Nanobody design against the flagellar secretion chaperone FliS

The site on FliS, a flagellar secretion chaperone from Bacillota, posed a mixed chemical problem. Its largely helical surface placed leucine, methionine, isoleucine and phenylalanine beside acidic and basic side chains, so a binder had to cover a greasy patch while leaving the neighboring charges with water or hydrogen-bond partners. Every structure described here was a computed model of the complex, and every outcome a prediction rather than a measurement.

Target sequence: MKRGDSMDRYSNGYEVYQENQISTSSRSGLLLMLYDGALKFLRFALTAMEEKKVEEAHGNLVKVQDILNELMATLNFDAGEIAGKLYSLYEYMNQELIDANIQKDSEKVEKVYGMLEELRNAWAKAMDPA

Starting nanobody: QVQLVESGGGLVQAGGSLRLSCVVSGSSFSTSLIGWYRQAPGKQRELVAAILSSGVTLYVDSVKGRFTISKDNAKKTVYLQMNSLKPEDTADYFCNLQLGRGSGTEVWGQGTQVTVSS

Residues were numbered sequentially along each chain, without an antibody numbering scheme. Each design was made from, and compared with, the parent sequence, meaning the best one up to that point.

1. In CDR3, glycine 104 to proline was paired with glutamate 106 to tyrosine. The glycine backbone had hydrogen-bonded to target Arg27, while the glutamate had bonded to target Ser26 and leaned on Arg27. Computed binding went down sharply. Both bonds disappeared, although the tyrosine still lay against Arg27. Their loss probably mattered, but neither change could be blamed alone.

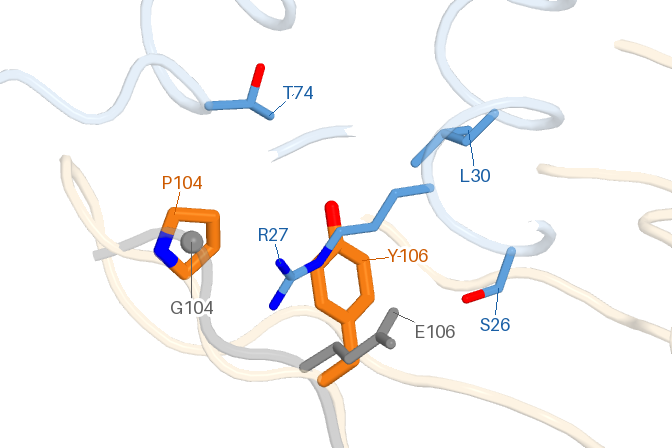
Glycine 104 to proline and glutamate 106 to tyrosine, with old side chains gray, new ones orange, and target Ser26, Arg27, Leu30 and Thr74 blue. In every panel, a dashed line is a polar contact in that particular model; a bond that most other predictions lack is treated as absent in the text.

2. Glycine 102 to serine altered a CDR3 residue that had grazed target Ala73, Leu75 and Asn76. The design came out behind in the prediction. Serine added only a faint contact with target Phe77. Elsewhere, binder Gln98 gained a hydrogen bond to target Arg27 and binder Ser53 lost one to target Glu70, possibly a poor trade.

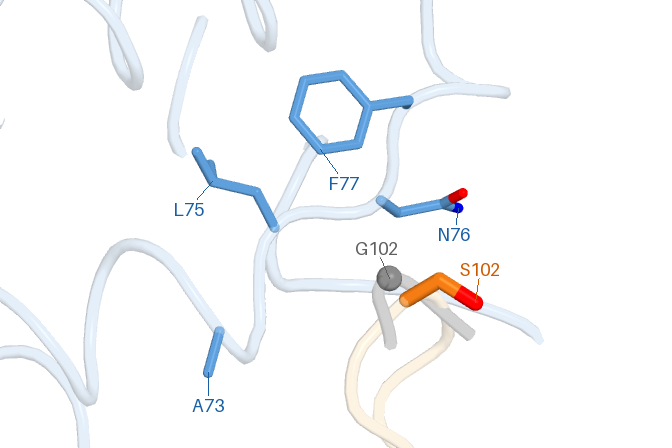
Glycine 102 to serine, beside target Ala73, Leu75, Asn76 and Phe77.

3. The change of leucine 52 to isoleucine fell in CDR2, where leucine had rested on target Leu34, Ile67 and Glu70. The modelled interface improved, and this design became the parent sequence. Isoleucine exchanged Leu34 for target Asp66 and kept the other contacts. Branching nearer the backbone may have fitted that helix better, even though binder Gly104 lost its bond to target Arg27.

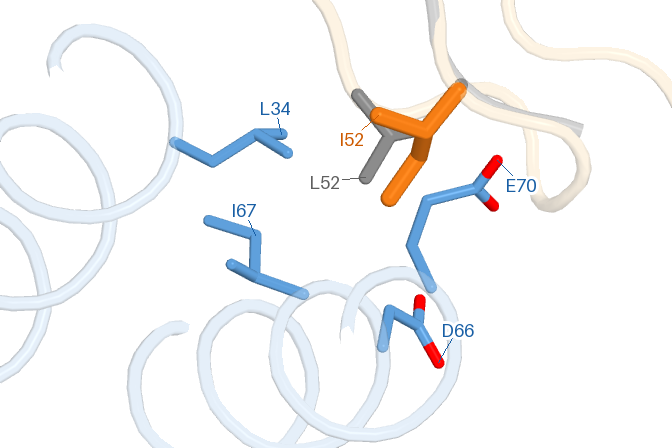
Leucine 52 to isoleucine, with target Leu34, Asp66, Ile67 and Glu70.

4. Glycine 102 to phenylalanine put a ring where the parent sequence had skimmed target Arg27 and Thr74. Computed binding stayed about level, and the change was not kept. Binder Gly104 regained its bond to Arg27, but the phenylalanine only brushed target Asn76, apparently burying too little surface to help.

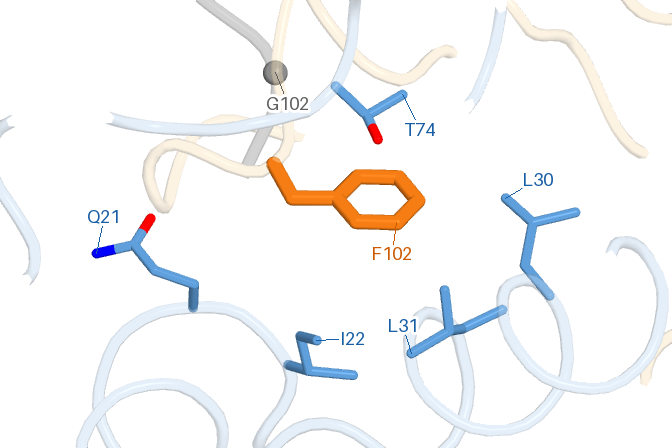
Glycine 102 to phenylalanine, with target Gln21, Ile22, Leu30, Leu31 and Thr74.

5. This design combined leucine 58 to valine in CDR2 with glutamine 98 to valine in CDR3. The leucine had covered target Met33, Leu34 and Phe41, and the glutamine had met target Leu30. The modelled interface deteriorated badly. Binder Val58 reached only Met33, while Val98 lay against target Thr74 instead. Shorter side chains probably left the hydrophobic patch less covered, though their separate costs were unknown.

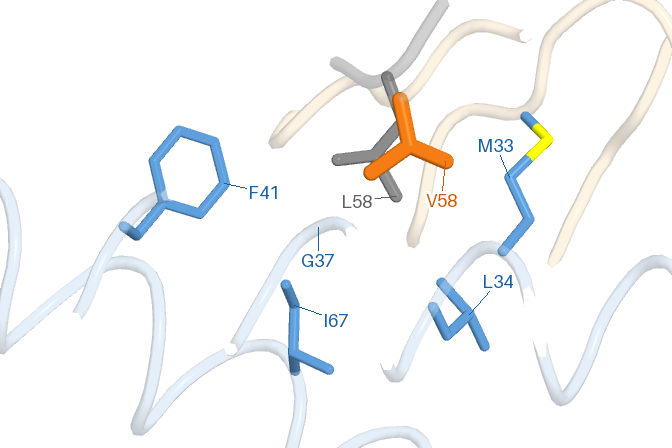
Leucine 58 to valine, facing target Met33, Leu34, Gly37, Phe41 and Ile67.

6. Serine 54 to tyrosine replaced a CDR2 residue that had sat against target Asp66 and hydrogen-bonded to it. The design finished far behind in the prediction. Tyrosine touched target Asp66 and Asn69 without making the bond, presumably because its hydroxyl lay too far from the backbone to stand in for serine's.

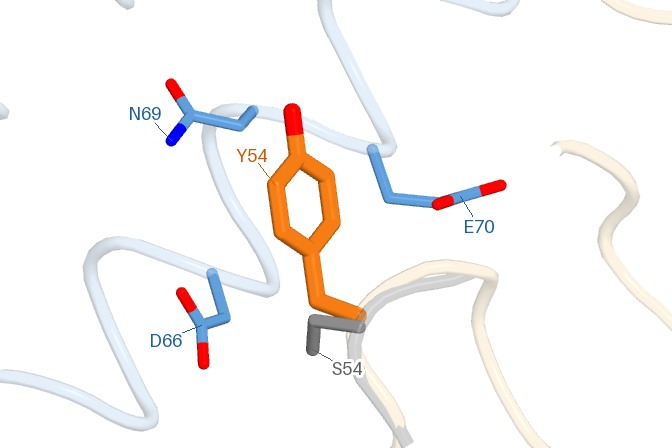
Serine 54 to tyrosine, near target Asp66, Asn69 and Glu70.

7. Leucine 58 to isoleucine reshaped the side chain lying on target Met33, Leu34 and Phe41. Computed binding went down steeply. Isoleucine kept the first two contacts and reached target Ile67, but lost Phe41, as valine had. Since size and hydrophobicity scarcely changed, leucine's shape and its reach to that ring seemed important.

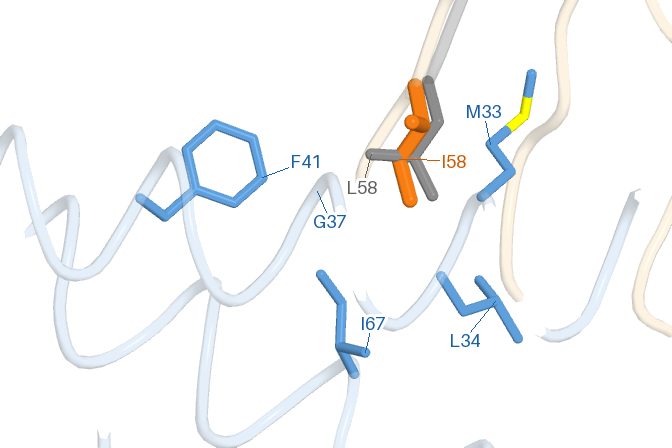
Leucine 58 to isoleucine, among target Met33, Leu34, Gly37, Phe41 and Ile67.

8. Isoleucine 52 to arginine brought a positive charge to the position contacting target Asp66, Ile67 and Glu70. In the prediction, this design fell far behind. The arginine could not be placed reliably, so no contacts explained the result. A long, charged side chain may have been hard to accommodate despite the nearby acids.

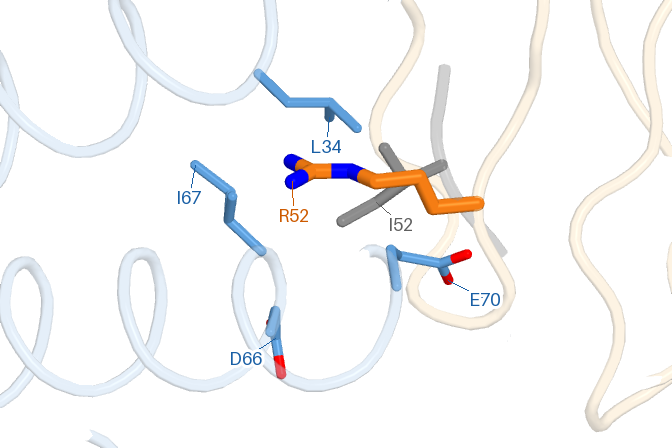
Isoleucine 52 to arginine, with target Leu34, Asp66, Ile67 and Glu70.

9. Arginine 101 to glycine accompanied glutamate 106 to lysine in CDR3. The arginine had lightly touched target Thr74, Leu75 and Asn76, and the glutamate had hydrogen-bonded to target Ser26. The modelled interface deteriorated. Glycine made only glancing contacts, lysine found no stable partner, and binder Tyr37 lost its bond to the Ser26 backbone. Disruption around Ser26 was a plausible cause, although the changes were not separated.

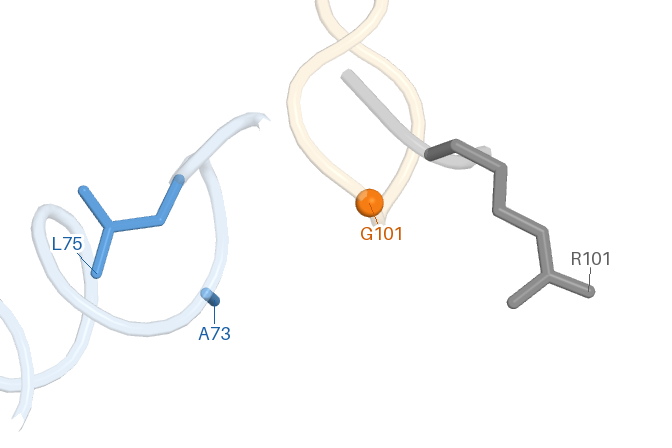
Arginine 101 to glycine, beside target Ala73 and Leu75.

10. Serine 53 to leucine in CDR2 came with glycine 102 to leucine. The serine had bonded to target Glu70 through both backbone and hydroxyl, while the glycine had grazed target Arg27 and Thr74. Computed binding went down by a wide margin. Binder Leu53 retained only the backbone bond, and Leu102 scarcely reached target Asn76. The pair appeared to give up a polar contact without adding useful packing.

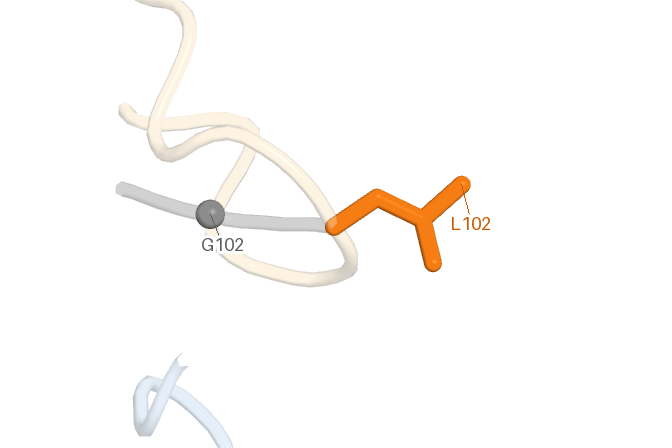
Glycine 102 to leucine, with the old binder laid onto the new pose and no target residue close enough to draw.

11. Glycine 100 to proline and arginine 101 to glycine changed adjacent CDR3 residues. The first had made no lasting target contact, and the second had brushed target Thr74, Leu75 and Asn76. The design came out ahead in the prediction, and both changes entered the parent sequence. Binder Pro100 lightly touched target Ala73, and Gly101 formed a backbone-to-backbone hydrogen bond with that alanine. A rigid residue beside a flexible one may have helped the loop settle, but neither earned the credit alone.

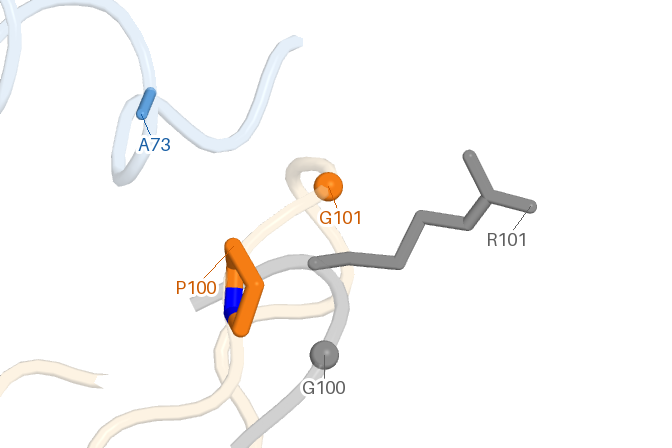
Glycine 100 to proline and arginine 101 to glycine, next to target Ala73.

12. Leucine 58 to isoleucine was tried on the new parent sequence, where leucine still contacted target Met33, Leu34 and Phe41. The modelled interface deteriorated severely. Isoleucine added target Gly37 and Ile67 but again missed Phe41, reinforcing the inference that other nearby packing could not replace that contact.

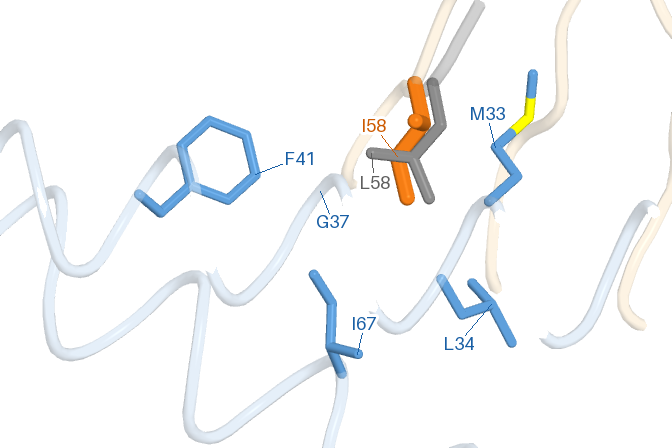
Leucine 58 to isoleucine, opposite target Met33, Leu34, Gly37, Phe41 and Ile67.

13. Glycine 104 to glutamate placed an acid where the binder backbone had hydrogen-bonded to target Arg27. The prediction was essentially unchanged, and the parent sequence stayed. Glutamate lost the bond and only skimmed Arg27, forming no salt bridge. This suggested that the bond, which had come and gone in other designs, contributed little.

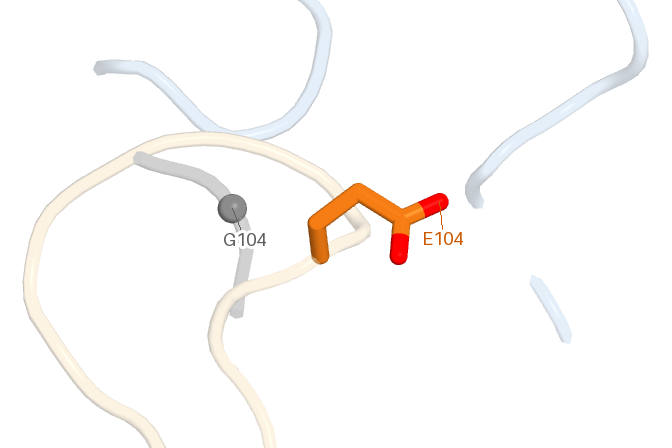
Glycine 104 to glutamate, with the old binder overlaid on the new pose and no target residue near enough to show.

14. Glycine 102 to tryptophan enlarged a residue that had made faint contact with target Ala73, Leu75 and Asn76. Computed binding went up, and the change was carried forward. Tryptophan nestled against target Ile22, Arg27, Leu30, Leu31 and Thr74, and its backbone bonded to target Gln21 and Arg27. Binder Gly101 also bonded to Gln21. The broad indole probably covered surface that serine, phenylalanine and leucine had not engaged. Those were tried before the changes at 100 and 101, however, so the altered loop may also have mattered.

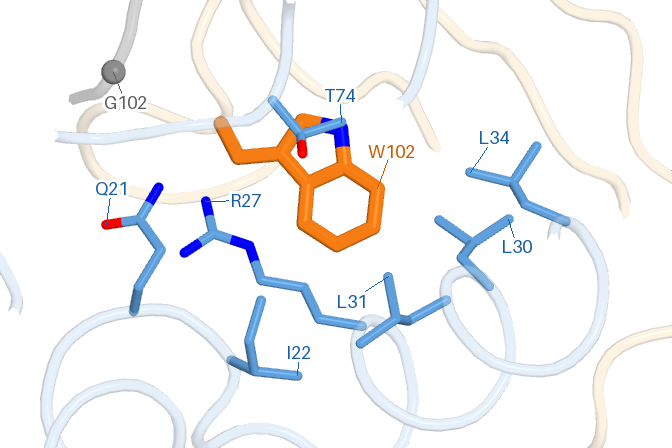
Glycine 102 to tryptophan, with the old binder laid onto the new pose beside target Gln21, Ile22, Arg27, Leu30, Leu31, Leu34 and Thr74.

15. Serine 53 to phenylalanine replaced the residue whose backbone and hydroxyl had both bonded to target Glu70. This design came out behind in the prediction. Only the backbone bond survived, and binder Leu33 lost its packing against target Leu34 and Glu70. As with leucine at position 53, the missing hydroxyl was a likely cost.

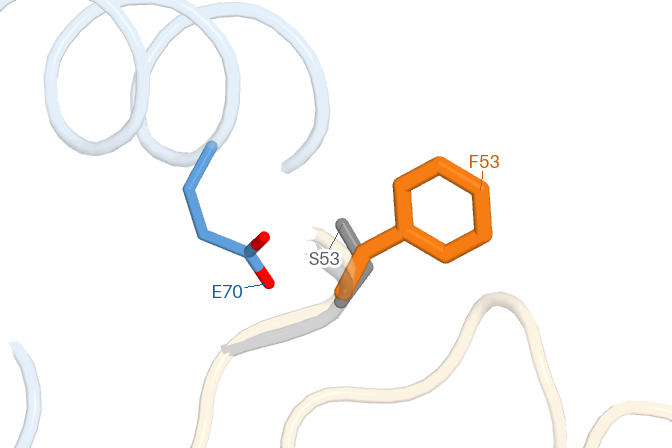
Serine 53 to phenylalanine, beside target Glu70.

16. Isoleucine 52 to alanine was combined with serine 54 to leucine. The isoleucine had rested on target Asp66, Ile67 and Glu70, and the serine had hydrogen-bonded to Asp66. Computed binding went down heavily. The nanobody shifted: its Ala52 retained only Glu70, while Leu54 met target Asn69, Glu70 and Ala73 and made a backbone bond to Glu70. Binder Val56 also left target Phe41. Together, the changes probably removed the packing and polar contact that had positioned CDR2.

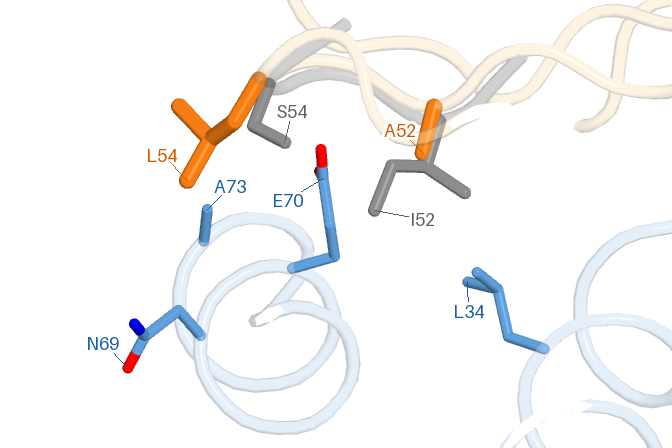
Isoleucine 52 to alanine and serine 54 to leucine, with the old binder overlaid on the new pose near target Leu34, Asn69, Glu70 and Ala73.

Design 14 was the best overall, carrying leucine 52 to isoleucine, glycine 100 to proline, arginine 101 to glycine and glycine 102 to tryptophan. It came out far ahead of the starting nanobody in the prediction, with a confidently modelled interface.

Final sequence: QVQLVESGGGLVQAGGSLRLSCVVSGSSFSTSLIGWYRQAPGKQRELVAAIISSGVTLYVDSVKGRFTISKDNAKKTVYLQMNSLKPEDTADYFCNLQLPGWSGTEVWGQGTQVTVSS

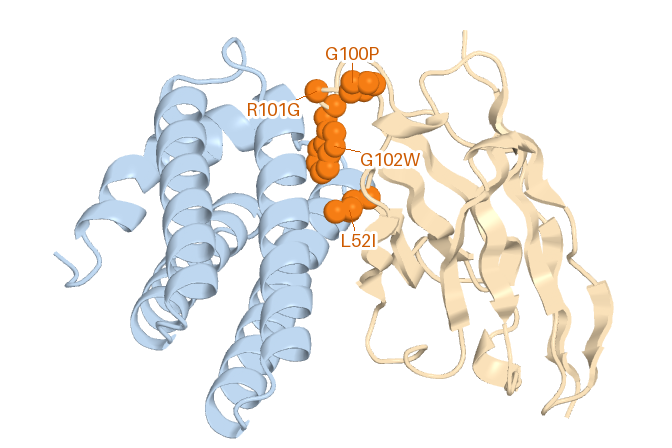
The whole final complex, with the target pale blue, the binder pale orange, and side chains that differ from the start as orange spheres.

The predictions favored closely fitted hydrophobic side chains bordered by small hydrogen-bond donors. In CDR2, that meant Ile52 against target Asp66, Ile67 and Glu70, Leu58 reaching target Phe41, and serines at 53 and 54 bonding to target Glu70 and Asp66. In CDR3, they favored Pro100 and Gly101 together, followed by Trp102 spread over target Ile22, Leu30 and Leu31. Binder Glu106, which bonded to target Thr24 and Ser26, appeared worth keeping, though it was only replaced in paired changes. Binder Leu33, Tyr37, Leu47, Val56 and Trp108 also supported the interface but were never varied.

The models disfavored isoleucine at binder position 58, and probably valine too, along with arginine at 52 and bulky replacements for either serine. Placing an opposite charge near a charged target residue brought no predicted gain at 52 or 104.